Q: The target is a bacterial protein containing a DUF985 domain, with this sequence: MSAMRARELIDSLKLQPHPEGGWYSEVFRSSASVTPADGRASRSALTSIYFLLEAGQHSRWHRVLSDEVWVHLEGVPLALWTCDAAMRTAPAHVRLGPVDAHGTRPQHVVPAGQWQAARPIQGHSSGDYTLVACMVGPGFDFADFSMVPPDSDEAASMRHHWPELAGML

The starting design is an 86-residue minibinder: MIRYVAFEGEYLSIFVTVYPQGDKVVVAALAILNDGSKEKAYRYTVNSYDEADEVLEKIKKYVDDYDESGGKNYDDSELKELMKNR

The two are predicted to dock like this:
């Protein structure tokens, strides 16, 4: 069921590969523009995507220069980690999913410039997937996106201090 | 009209989003060497979706040519020239 459902979602939502991992499709891009206060050129005011991770996939450590909202839509809960730009403090962890008594919430905001990574939380058989919505404001552009360079001090710090999370580099 | 295309070669992948902004069309691309050693973003504006399609065809040819070369000596000079703001 889970593996078939993931394939159905990829086909029906017309999802395509994302450089961070997983599958996405942009469903909204505002025609309104804003000029960010940080010196970037004009951006769409808001973008929204569907984003899907299949079992065994992850969203690689990446950052965006705009705020990003994650909203759990379907499938198993998602583990989402965030980390300061220097990767000098322990990553924070949130669990995205239906509201429960243990702190799981469907929505989380990653502030602009923080590193982030994610993977489905395995608690079932193979084929577990997670579908989310991701909204970015000011809107997404690849000029604002980066992953952790493999030879960077940040990558070395992650491998040394938090090796269980370094697999998402 | 919002479009995206992934040109995934053996050695180089380029992820492209084409979207409108004002009376222009933005071609935003992220080029990644598949061994993870380099990534670079490009942002370029054109006057129409027809011009954007021309840029997309040139990006596809660049990825195919890079594969035919065996992934030798990444040089983005051609990408910068193709994606120059006009």
């Amino acid at each position: 069921m889970s593996a078939m459902r993931a394939r159905e979602l990829i086909d029906s939502l017309k999802l395509q590969p994302h450089p961070e991992g997983g599958w996405y499709s942009e469903v909204f891009r505002s025609s309104a523009s804003v000029t960010p206060a940080d010196g970037r050129a004009s951006r769409s005011a808001l973008t929204s995507i569907y984003f899907l991770l299949e079992a065994g996939q992850h969203s690689r450590w990446h950052r965006v220069l705009s705020d990003e909202v994650w909203v759990h839509l379907e499938g198993v809960p998602l583990a989402l980690w965030t980390c300061d730009a220097a990767m000098r403090t322990a990553p924070a962890h949130v669990r995205l999913g239906p509201v429960d008594a243990h702190g799981t919430r469907p929505q989380h905001v990653v502030p602009a410039g923080q590193w982030q990574a994610a993977r489905p939380i395995q608690g079932h058989s193979s084929g577990d997937y997670t579908l989310v919505a991701c909204m970015v404001g000011p809107g997404f552009d690849f000029a604002d996106f980066s992953m952790v360079p493999p030879d960077s001090d940040e990558a070395a710090s992650m491998r040394h201090h938090w090796p269980e999370l370094a697999g998402m580099l | 009209m919002i479009r995206y295309v992934a040109f995934e070669g053996e050695y180089l992948s380029i992820f492209v989003t084409v979207y409108p902004q004002g009376d222009k069309v933005v071609v935003a691309a992220l080029a990644i060497l598949n061994d993870g050693s380099k990534e670079k973003a490009y942002r370029y504006t054109v006057n129409s979706y027809d011009e954007a399609d021309e840029v997309l065809e040139k990006i596809k040819k660049y990825v195919d040519d890079y594969d035919e070369s065996g992934g030798k000596n990444y040089d983005d000079s051609e990408l910068k020239e193709l994606m120059k703001n006009r």

What site does it face?

A: The site includes a stretch from target Gln16 to Pro19, a strand bearing Tyr24, Glu26 and Arg29, a loop with Arg43, and a segment from Phe140 to Met147. It mixes prolines and aromatic rings with charged groups, and the binder faces it mainly with its strands. Every structure and outcome here is computed, and nothing has been measured in a laboratory. Each mutant is compared with the baseline, the best design up to that point.

Q: What does threonine in place of binder Glu39 do?

A: Predicted binding stays about the same. Glutamate, on the fourth strand, lies against target Ser146 and Met147 and hydrogen-bonds to the Met147 backbone. The shorter threonine only grazes Met147, which suggests that the bond is dispensable. The start remains the baseline.

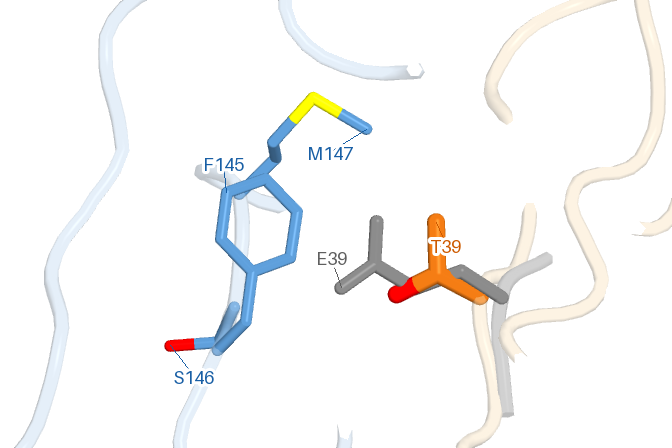
Threonine (orange) in place of binder Glu39 (gray), with target Phe145, Ser146 and Met147 in blue. These views use one predicted model apiece and draw its polar contacts as dashes; a bond that most other predictions lack is treated as absent in the text.

Q: And tryptophan in place of binder Leu30?

A: This mutant is far less likely to bind, by the model. Leucine, on the third strand, nestles among target Pro19, Phe142 and Phe145. With tryptophan, the binder cannot be placed reliably, perhaps because the double ring is too large for that hydrophobic patch. Leucine stays.

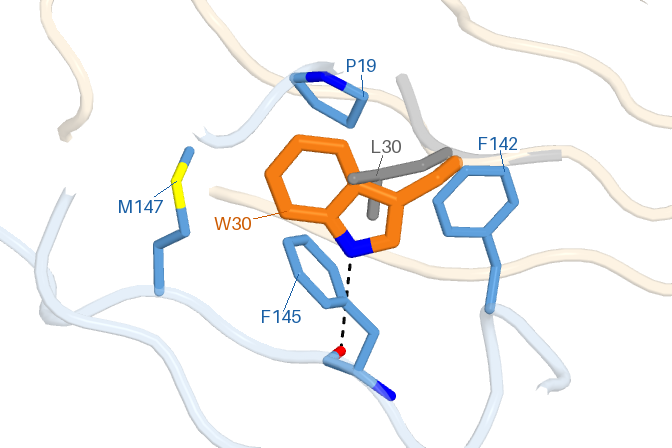
Tryptophan in place of binder Leu30, with target Pro19, Phe142, Phe145 and Met147.

Q: What about lysine in place of binder Phe15?

A: The change is predicted to impair binding severely and is dropped. From the second strand, phenylalanine rests against target Pro17, His18, Pro19 and Phe142, while the mutant has no dependable bound structure. A flexible, charged side chain is probably a poor partner for those rings.

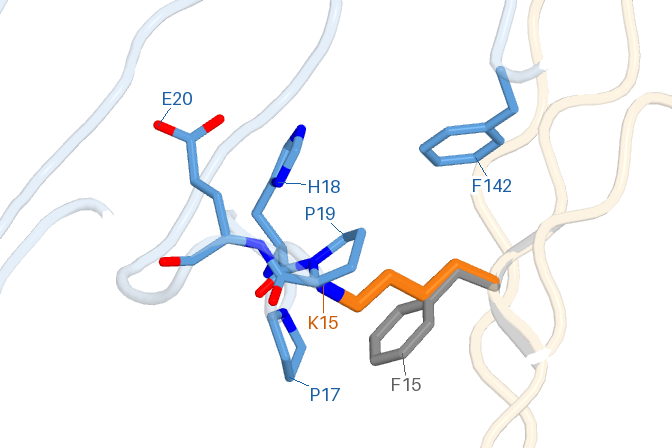
Lysine in place of binder Phe15, overlaid on the baseline pose near target Pro17, His18, Pro19 and Phe142.

Q: How does methionine in place of binder Gln21 fare?

A: It is predicted to improve binding, and this mutant becomes the baseline. Glutamine, on the second strand, hydrogen-bonds to the backbone of target Ser42. Methionine instead lies along target Ser42 and Arg43, so nonpolar contact may serve better than the polar bond in this design.

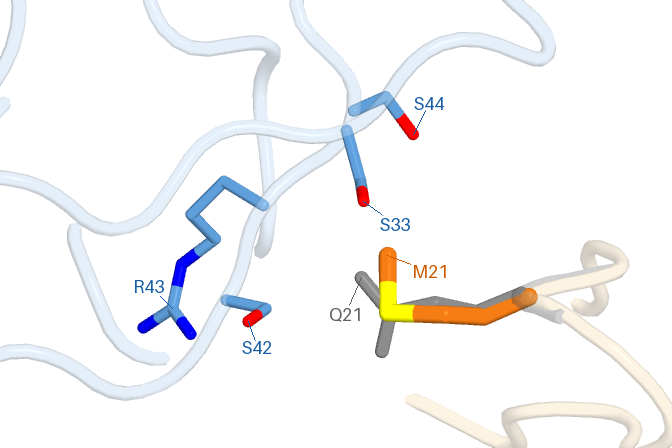
Methionine in place of binder Gln21, with target Ser42, Arg43 and Ser44.

Q: What happens with glutamate in place of binder Thr17?

A: By the model, the mutant is more likely to bind. Threonine, on the second strand, only brushes target Tyr24, Arg29 and Phe142. Glutamate reaches farther, hydrogen-bonding to Tyr24, forming a salt bridge with Arg29 and leaning on Tyr24 and Phe142. These gains seem to outweigh the nearby negative charge of target Glu26 and the loss of binder Ile2's contact with Arg29. The change is carried forward.

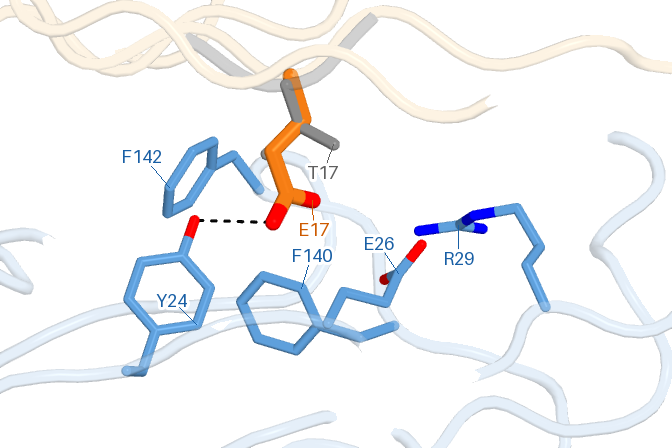
Glutamate in place of binder Thr17, with target Tyr24, Glu26, Arg29 and Phe142.

Q: And valine in place of binder Tyr4?

A: The model finds it about equally likely to bind, so tyrosine stays. On the first strand, valine keeps tyrosine's contacts with target Gln16 and Tyr24 but loses its hydrogen bond to the Pro17 backbone. Binder Ile2 gains contact with target Phe28, and binder Ala6 and Glu8 with Pro17. Meanwhile binder Phe15 leaves target Phe142, and binder Tyr19 leaves target Asp141. The gains and losses may cancel.

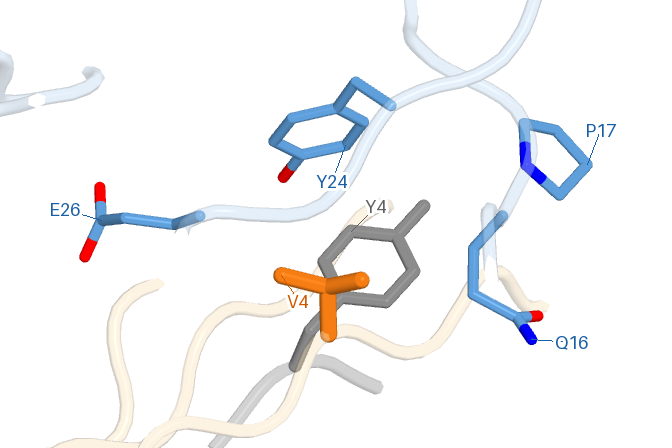
Valine in place of binder Tyr4, with target Gln16, Pro17 and Tyr24.

Q: Suppose the binder has glutamate in place of Met1, valine in place of Tyr4 and lysine in place of Arg43?

A: Together they are predicted to improve binding, and all three enter the baseline. Position 1, in a loop, has no lasting target contact either way. The contact shifts seen with valine alone recur. On the fourth strand, lysine keeps arginine's salt bridge to target Asp141 and stays near the positive target Arg43, but loses a hydrogen bond to the target Ser42 backbone. Valine alone is neutral, and the contacts do not reveal where the benefit comes from.

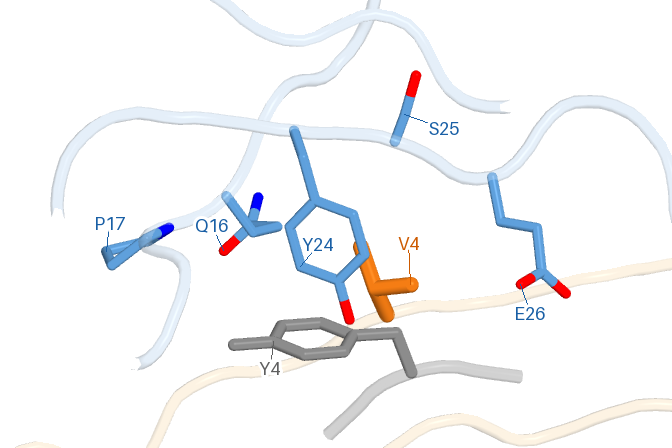
Valine in place of binder Tyr4 in the combined mutant, with target Gln16, Pro17, Tyr24 and Glu26.

Q: What of alanine in place of binder Glu17, arginine in place of Ala29 and alanine in place of Lys43?

A: That mutant is much less likely to bind, by the model, and is set aside. It has no trustworthy placement. The alanines remove the groups that pair with target Arg29 and Asp141, and arginine adds bulk and charge on the third strand, where alanine just reaches target Phe142. Any of these could be responsible.

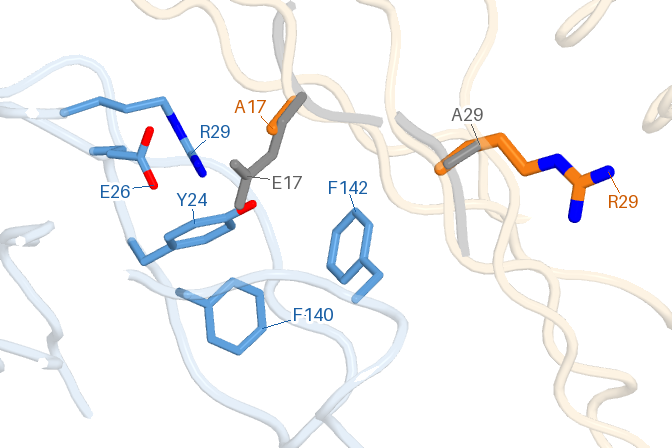
Alanine in place of binder Glu17 and arginine in place of Ala29, overlaid on the baseline pose near target Tyr24, Arg29 and Phe142.

Q: What if glutamine returns in place of binder Met21?

A: Predicted binding hardly moves, and methionine is retained. In this baseline, neither residue holds a steady contact with the target, so methionine's earlier advantage seems to depend on the rest of the design.

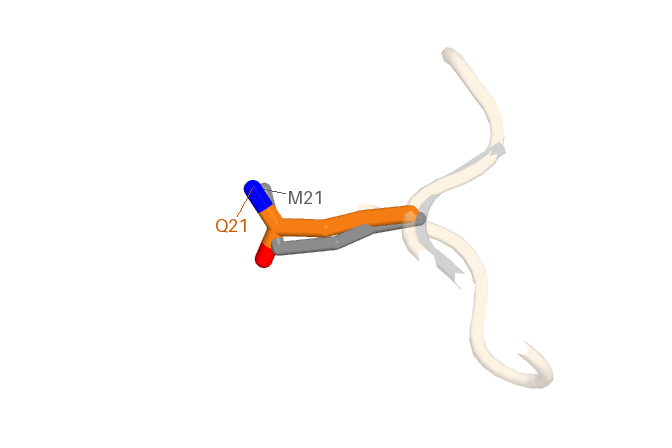
Glutamine in place of binder Met21, with no target residue close enough to show.

Q: How about valine in place of binder Phe15, glutamine in place of Tyr19 and leucine in place of Glu39?

A: The set is predicted to impair binding greatly and is not kept. Valine still meets target Pro19 but trades Pro17 and His18 for Tyr24 and Phe142. Glutamine, on the second strand, preserves tyrosine's contact with target Arg29 and adds a hydrogen bond. Leucine touches target Phe145 and Met147 but cannot make glutamate's backbone bond. Losing the ring at position 15 is a plausible cause, though this mutant does not isolate it.

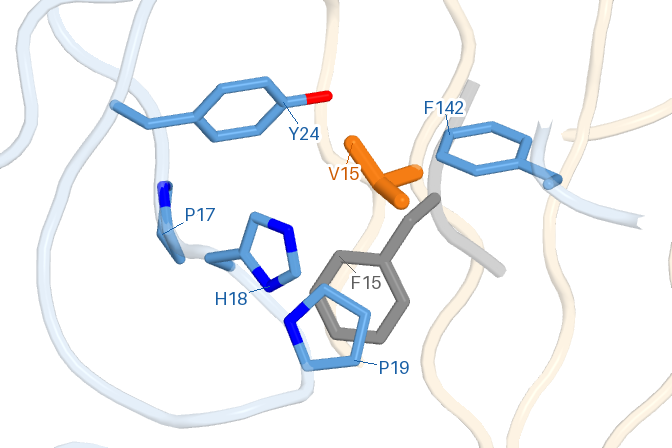
Valine in place of binder Phe15, with target Pro17, His18, Pro19, Tyr24 and Phe142.

Q: And glutamate in place of binder Leu30?

A: Binding becomes far less likely, by the model, so leucine stays. Leucine's fit against target Pro19, Phe142 and Phe145 gives way to an uncertain complex. Burying a negative charge among these nonpolar rings would probably be costly.

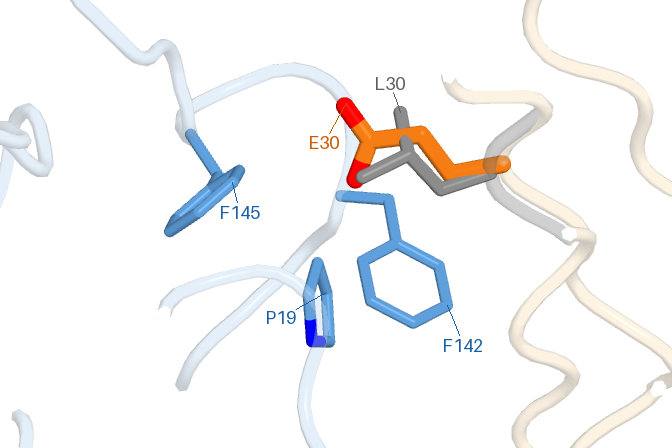
Glutamate in place of binder Leu30, overlaid on the baseline pose near target Pro19, Phe142 and Phe145.

Q: What comes of lysine in place of binder Ile2, isoleucine in place of Phe15 and tryptophan in place of Glu17?

A: They are predicted to impair binding sharply, and the baseline stands. The binder sits differently on the target. Its loop residue Ile2 contacts target Glu26 and Phe28, whereas lysine merely skims Arg29. Isoleucine at position 15 retains only target Pro19. Tryptophan gives up glutamate's bonds to target Tyr24 and Arg29 and lies against Pro19, Phe142, Phe145 and Met147. The new hydrophobic contact apparently cannot offset the losses, but no single change can be blamed.

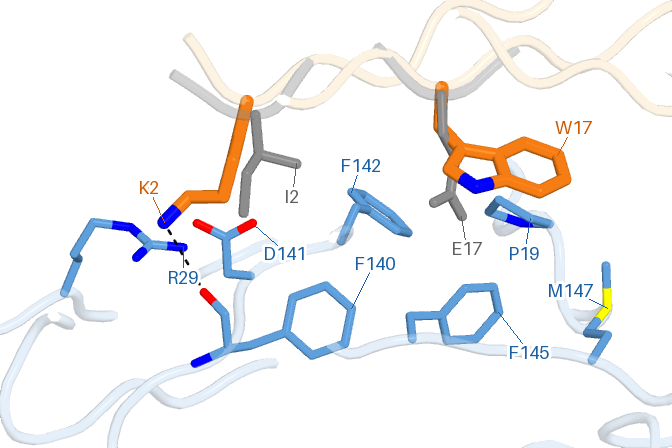
Tryptophan in place of binder Glu17 and lysine in place of Ile2, with the baseline overlaid on the mutant's pose near target Pro19, Arg29, Phe142 and Phe145.

Q: What does phenylalanine in place of binder Leu30 do?

A: It leaves predicted binding essentially unchanged, and leucine is kept. Both residues contact target Pro19, Phe142 and Phe145. Binder Glu17 gains packing against target Tyr24, while binder Ile32 and Glu39 lose theirs against target Pro19 and Met147, respectively. The patch appears to accept a single nonpolar ring, though not tryptophan's bulk or glutamate's charge.

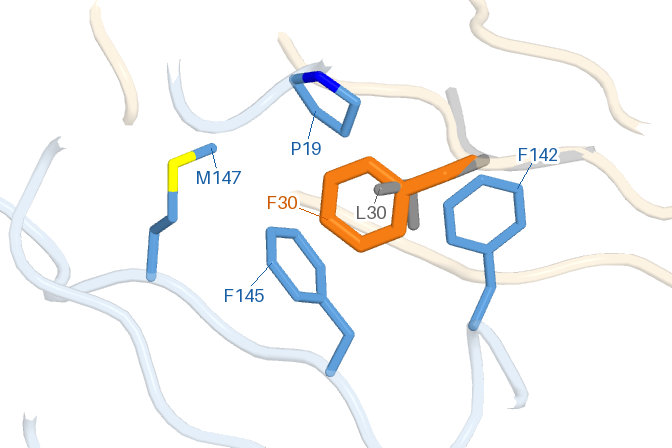
Phenylalanine in place of binder Leu30, with target Pro19, Phe142, Phe145 and Met147.

Q: And tyrosine in place of binder Ala28?

A: The model makes this mutant far less likely to bind. Alanine, on the third strand, lightly touches target Phe142, and with tyrosine no convincing complex emerges. There is probably too little room for a large ring, and alanine stays.

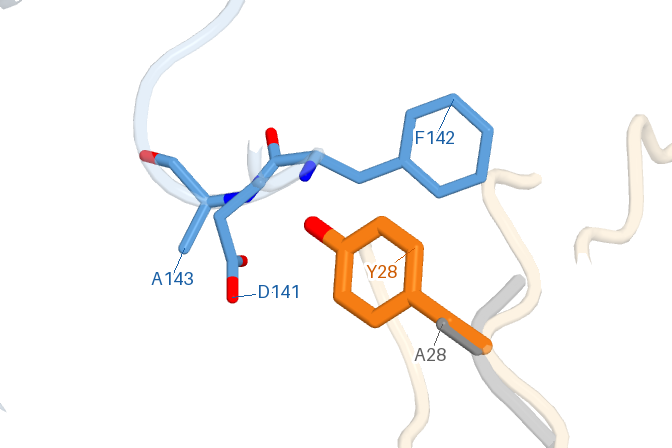
Tyrosine in place of binder Ala28, overlaid on the baseline pose near target Asp141, Phe142 and Ala143.

Q: How does glutamine in place of binder Glu39 compare?

A: It is predicted neither to improve nor to impair binding appreciably, so glutamate remains. Glutamine exchanges the contact and backbone hydrogen bond at target Met147 for a bond to the Phe145 backbone. As with threonine, the negative charge seems unnecessary here.

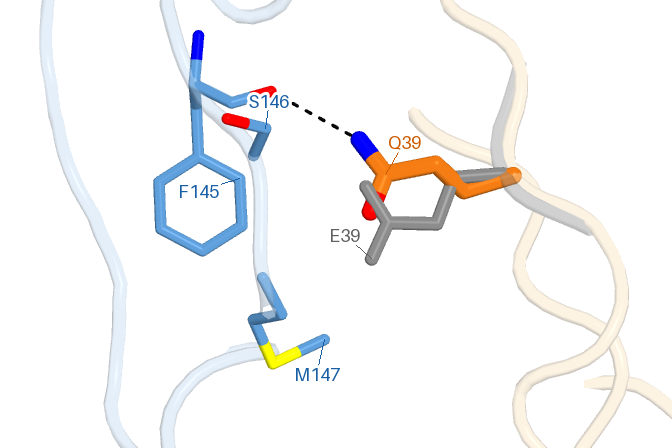
Glutamine in place of binder Glu39, with target Phe145, Ser146 and Met147.

Q: What about isoleucine in place of binder Phe15, on its own?

A: This is predicted to impair binding and is not adopted. Isoleucine keeps target Pro19 and reaches Tyr24 and Phe142, and binder Ala28 also settles against Phe142. Target Pro17 and His18 are lost, however, suggesting that the flat ring's reach matters as well as its hydrophobicity.

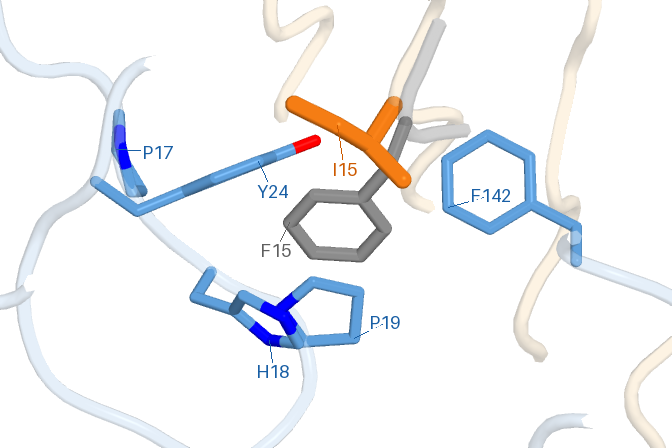
Isoleucine in place of binder Phe15, with target Pro17, His18, Pro19, Tyr24 and Phe142.

Q: And lysine in place of binder Tyr44?

A: The mutant is more likely to bind, by the model, and becomes the baseline. Neither residue at this fourth-strand position touches the target consistently, and binder Glu39 loses its packing against target Met147. The contacts do not explain the gain.

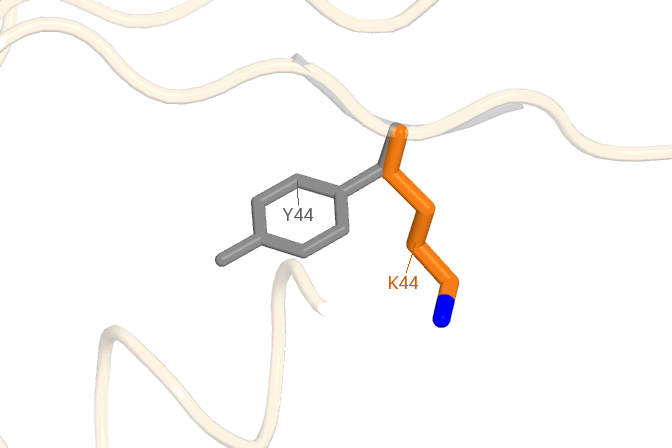
Lysine in place of binder Tyr44, with no target residue near enough to draw.

Q: What happens with arginine in place of binder Phe15?

A: It is predicted to impair binding heavily, so phenylalanine stays. The original ring covers target Pro17, His18 and Pro19, whereas the mutant cannot be positioned with any certainty. As with lysine, a charged side chain seems ill suited to this surface.

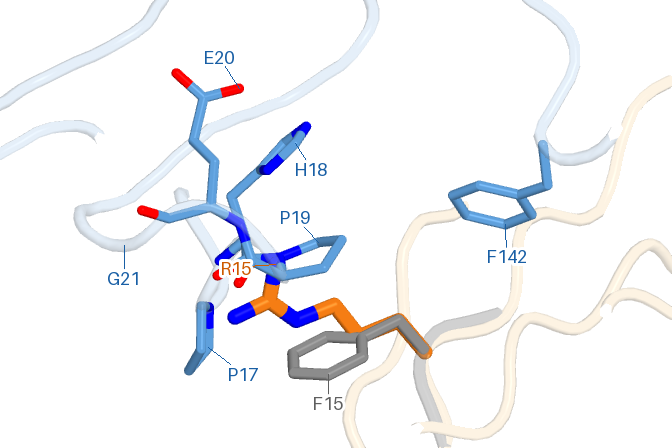
Arginine in place of binder Phe15, overlaid on the baseline pose near target Pro17, His18, Pro19 and Glu20.

Q: Which design ranks highest overall?

A: The one that differs from the start by Glu1, Val4, Glu17, Met21, Lys43 and Lys44. By the model, it is far more likely to bind than the start, and its interface is predicted with confidence. Its sequence is: EIRVVAFEGEYLSIFVEVYPMGDKVVVAALAILNDGSKEKAYKKTVNSYDEADEVLEKIKKYVDDYDESGGKNYDDSELKELMKNR

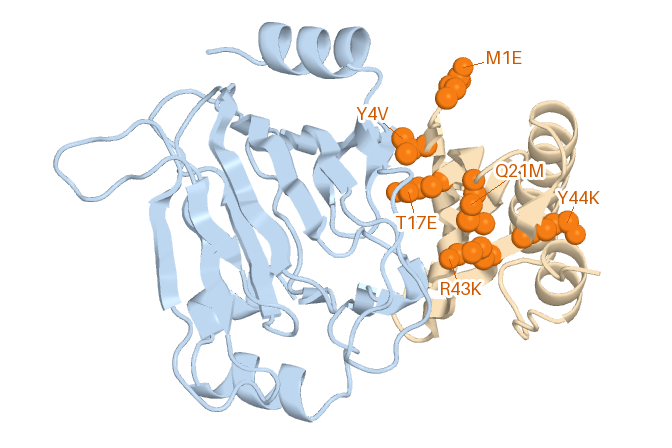
The whole final complex, with the target pale blue, the binder pale orange and side chains that differ from the start as orange spheres.

Q: What does this target want from a binder?

A: The predictions favor a hydrophobic center, with binder Phe15 over target Pro17, His18 and Pro19, and leucine or phenylalanine at position 30 against target Pro19, Phe142 and Phe145. Beside it, they favor glutamate at position 17, reaching target Tyr24 and Arg29. The best design also keeps a positive residue at position 43 facing target Asp141, though its contribution is never isolated.

Binder positions 4 and 39 tolerate the single changes tried, methionine at 21 helps only in some settings, and lysine at 44 is favored without an evident contact. The predictions argue against charged or branched aliphatic residues at 15, tryptophan or glutamate at 30, and a bulky ring at 28.